Tuning a nanobody against a PIN-like protein

The starting design was a 114-residue nanobody with all three binding loops, or CDRs, resting on a patch of helices and loops. Its target was a DUF5615 family PIN-like protein from a Candidatus Pacearchaeota archaeon. All structures and binding effects here were computed, and none was tested experimentally.

Target sequence: MLPSNIPKLLCDANIPYKLSNLLKKQGFDIIEPPSFAKDSEVAELSNSENRVILTFDRHFGNINLFPPEKYSGIVFIRIMPPLINSVFLSLTNLFNSVKSSEFKGKLFILSLAGFRVFPKSGR

Starting nanobody: QVQLVESGGGLVQVGGSLRLSCVVSGSLFSLGMVGWYRQAPGKRREMVADIKLTGKINYAGSVKGRFTISRDNAKKTSYLQMNNVKPEDTGVYYCRLSVFDDYWGQGTQVTVSS

The two are predicted to dock like this:
Amino acid sequence: MLPSNIPKLLCDANIPYKLSNLLKKQGFDIIEPPSFAKDSEVAELSNSENRVILTFDRHFGNINLFPPEKYSGIVFIRIMPPLINSVFLSLTNLFNSVKSSEFKGKLFILSLAGFRVFPKSGR
Amino acid sequence: QVQLVESGGGLVQVGGSLRLSCVVSGSLFSLGMVGWYRQAPGKRREMVADIKLTGKINYAGSVKGRFTISRDNAKKTSYLQMNNVKPEDTGVYYCRLSVFDDYWGQGTQVTVSS
């Protein structure tokens, strides 16, 4: 089967430790940025290691502040309430639906109903 | 509300093959790690094989090359293919699903005879 269909991850500081540990337990390759890392350092770490950023921070959903093309992928989690089980299930659905190679340069906005992608790609 | 039901156990001759199945009820099957454990009489339960949500597979050294774990998310089923079985493979085999909590089956007996 396709274990390479799951991207490597970089958790923003706002991701609960309980969620990041659950992902690690399930076999995800996930790291956290250093404490007090600047946005530029998070971008550098994401790109140098080809990691998709997971974040609850709504400003990562602002394409003017965080242009998706500068990153190896951004998943902005917009799930209310942000129950760990709900977020985990939505993330696994996302990773089952999207190939790891299709995250680069894109912003995914994740909700309970599914996800939206920016920029929208013709192909 | 998650139930795991193992099947396929029984008597098998040394060097033979046996395929165990674990059918999982409920929606959680595709969301977690699936594993097989075994317990021989007088021994502790031990991991035999697991397959992580990401597809990473681990085997106990004693079964590597002889056993193959797989999962079929559409059928909510995990399989353990046991080839070239040995007397030390005798025991009760348990299926495990690990998502938020651990869920265990009741086990299926495998007996390897000479």

Residues are numbered sequentially along each chain, not by an antibody scheme. In CDR1, L31 lay against target L89. In CDR2, K52, L53 and T54 covered target I6, Q26, G27, F28 and T92. In CDR3, F100 met target L22, N85, F88 and L89. Binder M33, L53 and S98 all made backbone hydrogen bonds to target Q26.

With L53S introduced, the predicted affinity fell. Leucine had nestled against target Q26, F28 and T92, and the serine variant found no reliable pose. A small polar side chain probably covered this largely hydrophobic patch poorly.

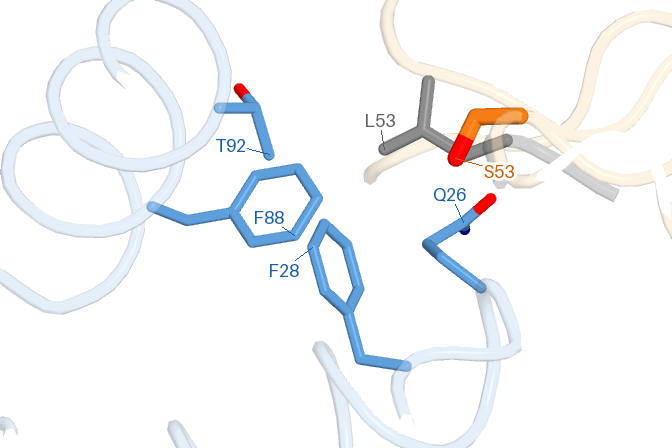
L53S beside target Q26, F28, F88 and T92, with the old side chain gray, the new one orange and target residues blue. Only one of the repeated predictions is pictured each time, with dashes for its possible hydrogen bonds; a bond that most other predictions lack is treated as absent in the text.

The L53V variant was also expected to bind less strongly than the start, and its placement was uncertain. Valine is hydrophobic but shorter than leucine, suggesting that this position needed reach as well as greasiness.

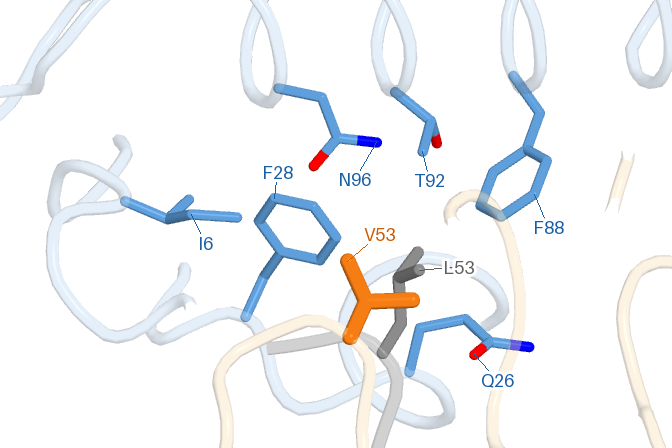
L53V with target Q26, F28 and T92.

After L31M, the binder showed a predicted gain in affinity over the start. Methionine kept the contact with target L89 and extended to T92 and N93, perhaps because its flexible chain followed the helix more easily. This became the best design so far.

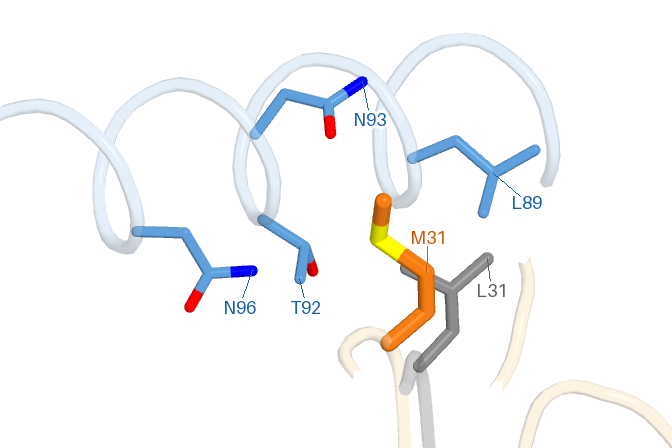
L31M with target L89, T92, N93 and N96.

The computed outcome of M31L, M33R and K52Y was a large loss of binding. Together they undid the previous mutation and altered two residues next to target Q26. No convincing pose emerged to show which mattered most.

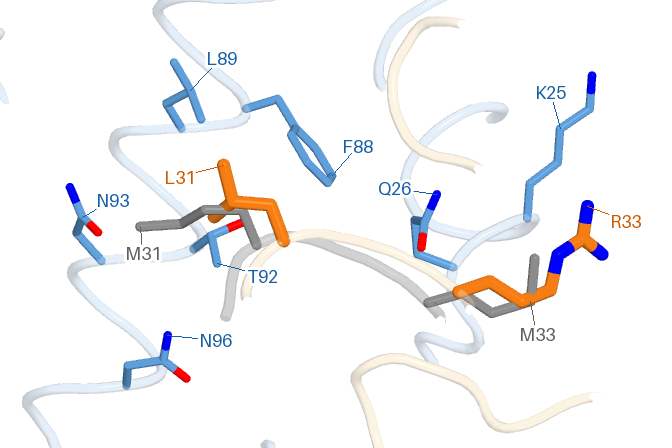
M31L and M33R with target K25, Q26, L89 and T92.

Next, S30V, V99Y and F100Y were predicted to weaken binding greatly. The backbone of S30 had hydrogen-bonded to target N96, while V99 and F100 had both touched target F88. Neighboring tyrosines may have crowded that surface, but the model was too uncertain to tell.

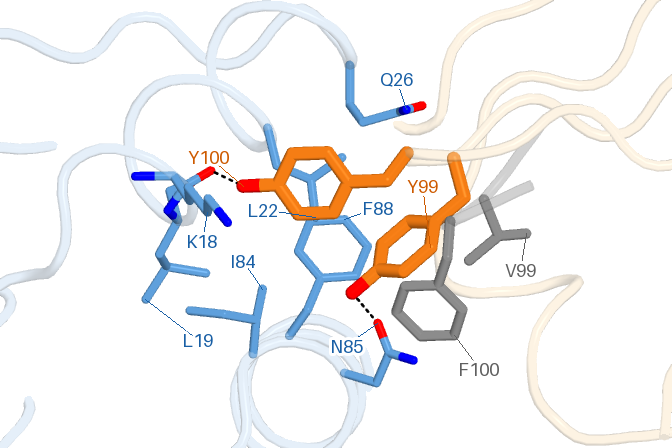
V99Y and F100Y with target L22, N85 and F88.

According to the prediction, the variant with M33L and N58D bound better than the best design so far. L33 kept the backbone bond to target Q26, and position 58 made no lasting contact before or after. New hydrogen bonds appeared elsewhere, joining the backbones of T54 and target Q26, and S98 to target K25. The benefit may therefore have been indirect. Both mutations were carried forward.

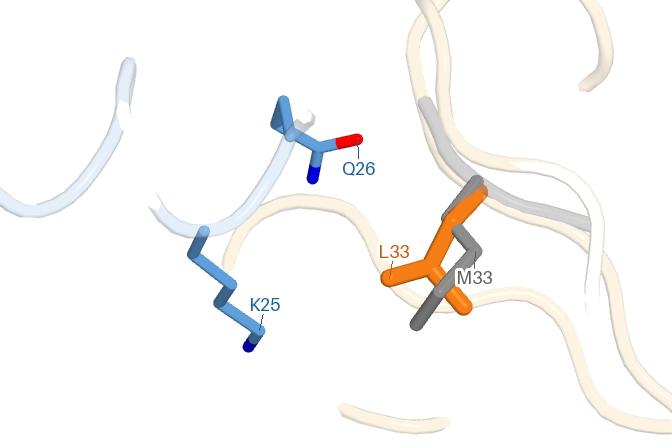
M33L with target K25 and Q26.

With L33Y, K52L and T54A introduced, the modeled affinity fell sharply and no dependable pose remained. All three original residues had engaged target Q26. Alanine also lacks the hydroxyl with which T54 had bonded to the backbone of target G27, one possible contributor.

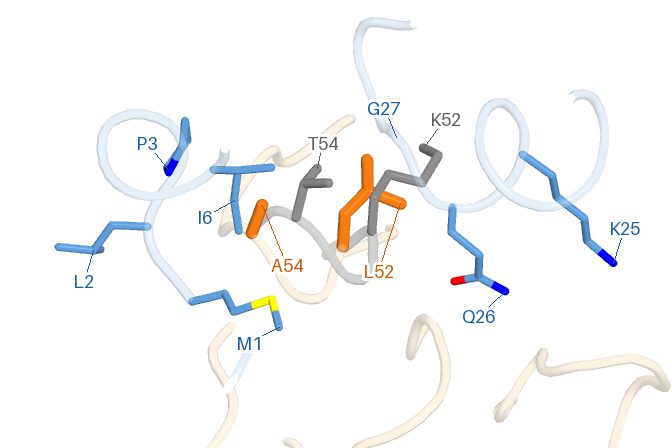
K52L and T54A laid onto the earlier design's pose, with target I6, Q26 and G27.

The variant with S98E and F100Y was expected to bind about as strongly as the best design so far. Position 98 lost its hydrogen bond to target K25, and the ring at 100 kept target N85 and L89 but left L22 and F88. Meanwhile, binder R96 no longer sat near the similarly positive target K25, which may have offset those losses. Neither mutation was kept.

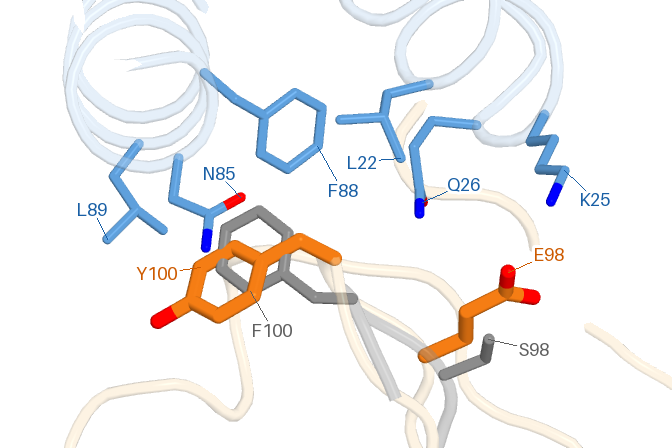
S98E and F100Y with target K25, Q26, N85 and L89.

After M31S, the binder showed a computed gain in affinity over the best design so far. Methionine had rested on target L89 and T92, whereas serine only grazed these, along with Q26 and F88. The contacts did not explain the gain, though a smaller residue may have let the loop settle. S31 was carried forward.

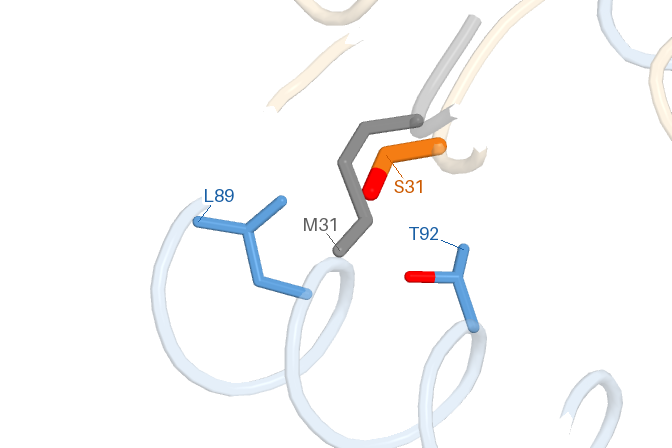
M31S with target L89 and T92.

The predicted outcome of G32L, T54R and S98T was a large loss of binding, with no trustworthy pose. G32 had just brushed target Q26, S98 had bonded to it, and T54 had fitted against target I6, G27 and F28. Larger side chains may have lacked room there.

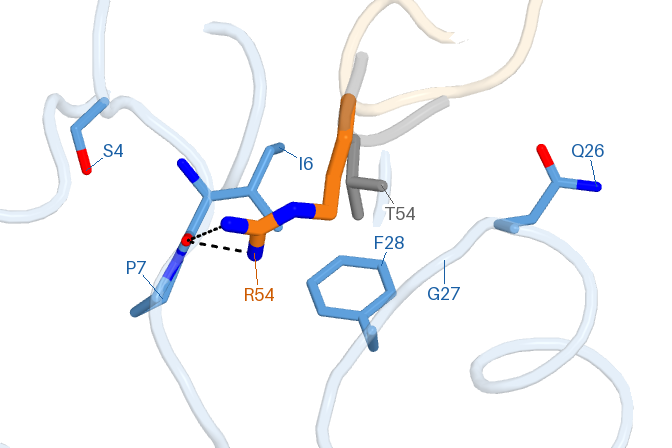
T54R with target I6, Q26, G27 and F28.

Together, S31L, K52Y and D58N were predicted to weaken binding severely. Two restored starting residues, while tyrosine replaced the lysine lying along target Q26 and G27. The binder could not be placed reliably, leaving the cause unresolved.

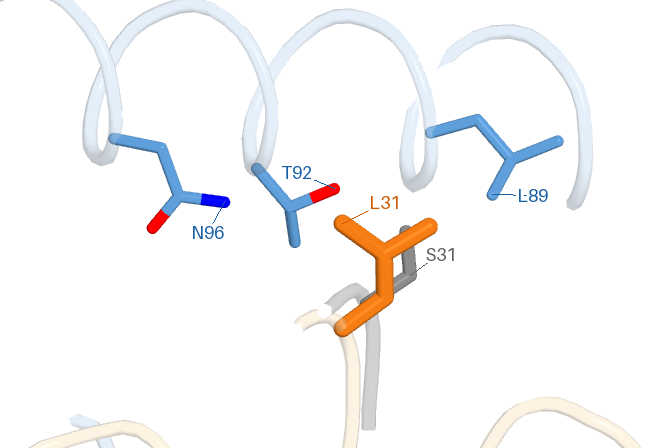
S31L with target L89, T92 and N96.

According to the prediction, the variant with G32Q, T54F and F100L bound far worse than the best design so far. It added bulk near target Q26 and removed the ring that had met target N85, F88 and L89. Either could have hurt, and there was no clear pose to inspect.

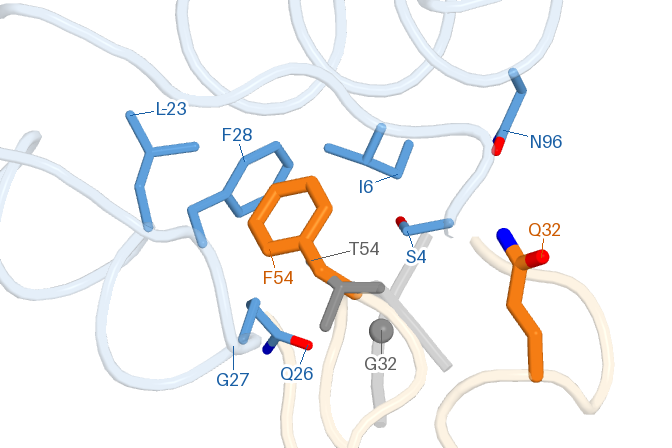
G32Q and T54F laid onto the earlier design's pose, with target I6, Q26, G27 and F28.

With S31W introduced, the predicted affinity dropped steeply. Tryptophan pressed against target L89, T92 and N93, making fuller contact than serine, but neighboring S30 lost its backbone bond to target N96. The rigid ring may have pushed the loop out of place, since flexible methionine had reached the same residues with that bond intact.

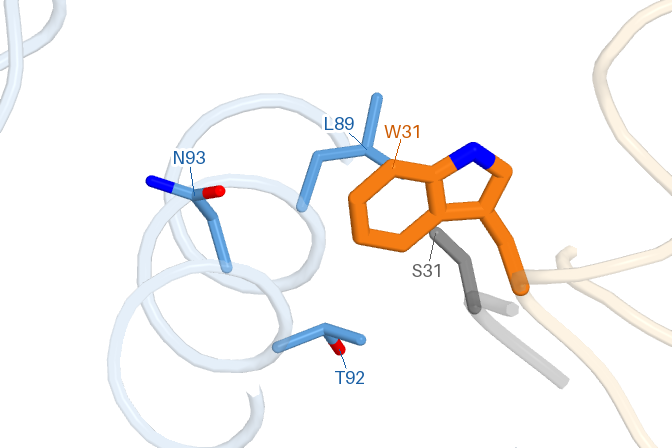
S31W with target L89, T92 and N93.

The variant with T54G and F100L was expected to bind far less strongly. Glycine merely skimmed target S4, N5 and I6. Positions 53 and 54 both lost their backbone bonds to target Q26, and K52 left target G27, suggesting that threonine had helped seat CDR2. Leucine at 100 traded target L89 for L22 and may also have contributed.

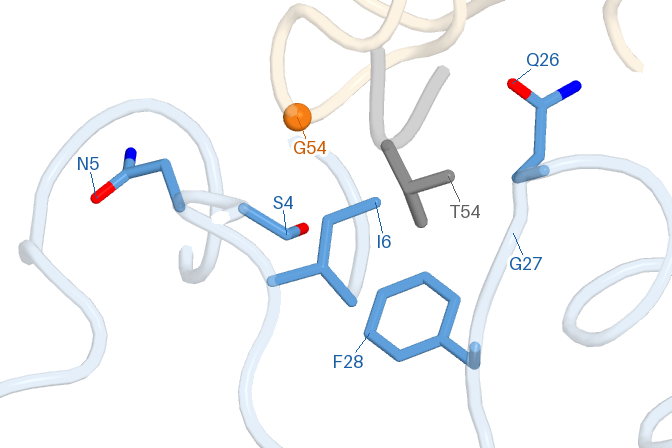
T54G with target S4, N5, I6 and Q26.

After L33N, K52S and V99S, the binder showed a large predicted loss in affinity and no well-defined pose. Serines probably could not replace the packing of K52 against target Q26 and G27, or of V99 against target F88, though the three effects were not separated.

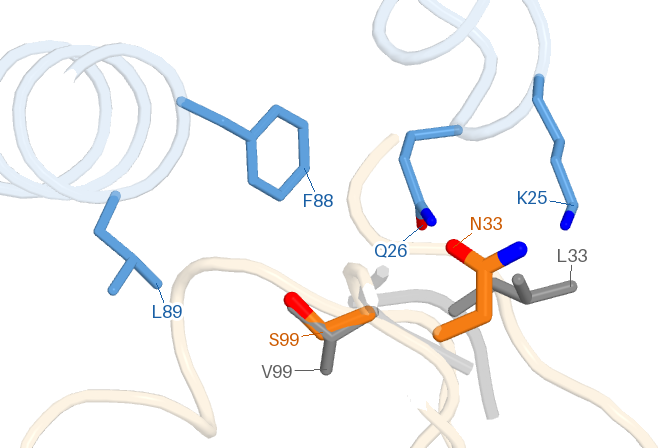
L33N and V99S with target K25, Q26, F88 and L89.

The computed outcome of K52Q alone was a large loss of binding. Glutamine still lay against target Q26 and G27, and S31 even gained a hydrogen bond to target T92. Lysine's charge or length may have mattered, but the contacts offered no explanation.

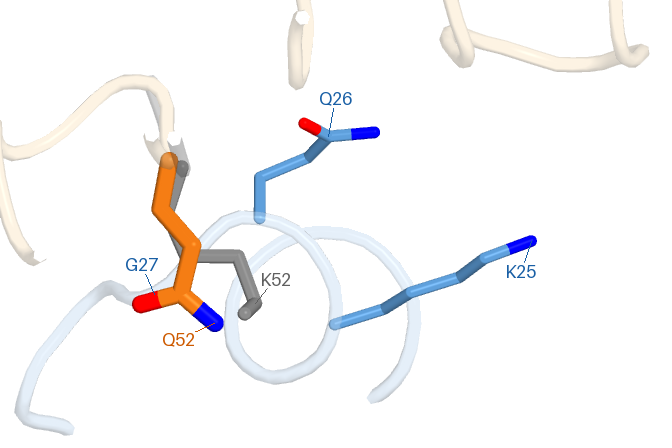
K52Q with target K25, Q26 and G27.

S30A was predicted to leave binding essentially unchanged. The hydrogen bond to target N96 came from the backbone and survived, so the serine hydroxyl appeared dispensable. The best design so far kept S30.

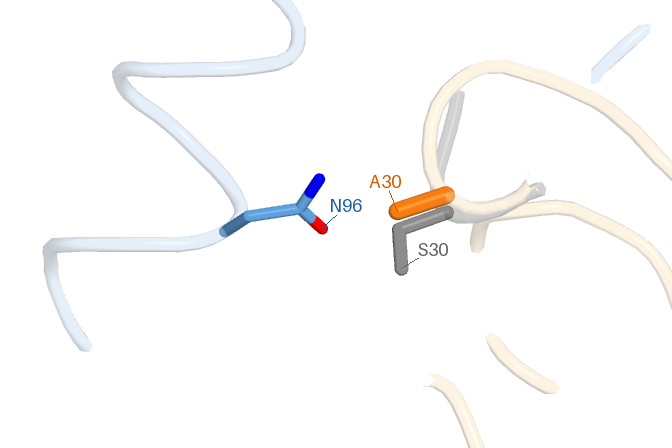
S30A with target N96.

According to the prediction, the variant with L53F, S98Q and F100Y bound better than the best design so far. Phenylalanine retained leucine's contacts and reached target F95 and N96. Q98 added a side-chain hydrogen bond to target Q26, which also gained bonds from F53 and T54. Y100 held target N85 and L89 but gave up F88. Fuller packing and extra bonding plausibly helped, although no mutation could be credited alone. All three were kept.

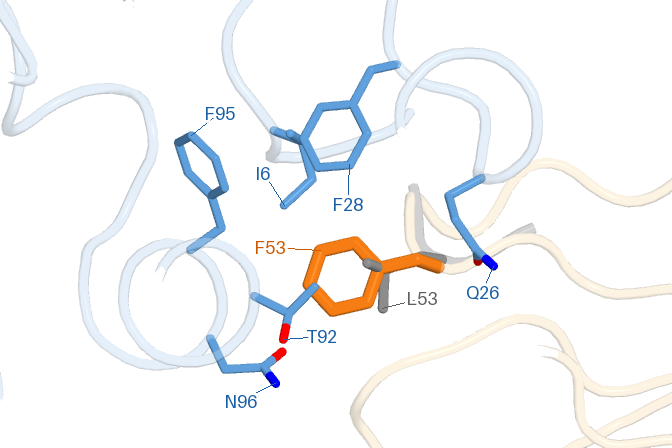
L53F with target Q26, F28, T92, F95 and N96.

That design was the best overall, differing from the start by L31S, M33L, L53F, N58D, S98Q and F100Y. It was predicted to bind far better than the starting nanobody, with a confidently modeled interface.

Final nanobody: QVQLVESGGGLVQVGGSLRLSCVVSGSLFSSGLVGWYRQAPGKRREMVADIKFTGKIDYAGSVKGRFTISRDNAKKTSYLQMNNVKPEDTGVYYCRLQVYDDYWGQGTQVTVSS

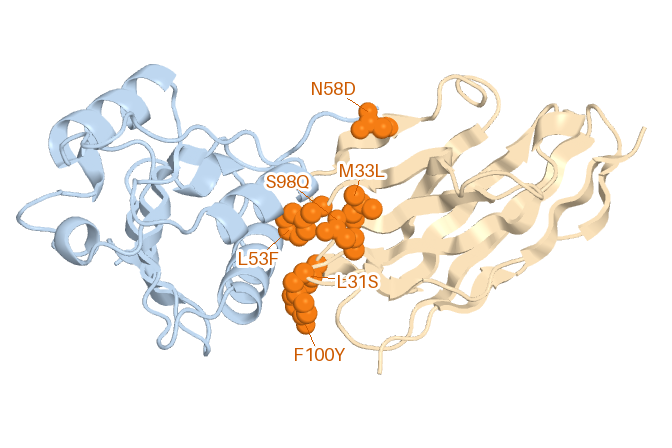
The final complex, with the target pale blue, the binder pale orange and side chains that differ from the start as orange spheres.

Overall, the predictions favored a binder that surrounded target Q26 with backbone hydrogen bonds from positions 33, 53, 54 and 98. They favored a large hydrophobic residue at binder position 53, flanked by lysine at 52 and threonine at 54. Leucine at 33, aspartate at 58 and glutamine at 98 belonged to improved designs, but only in combination. In CDR3, the favored designs kept valine at 99 against target F88 and an aromatic ring at 100 against target N85 and L89. In CDR1, small serine did best at 31, with the backbone of 30 bonded to target N96.

The predictions argued against shrinking binder position 53, placing tryptophan at 31 or swapping K52 for glutamine. Every design that replaced G32, T54 or V99 also fared much worse, though always with other mutations present. Extra contact was no guarantee of predicted affinity, and preserving the loops' backbone bonds appeared to be the safer guide.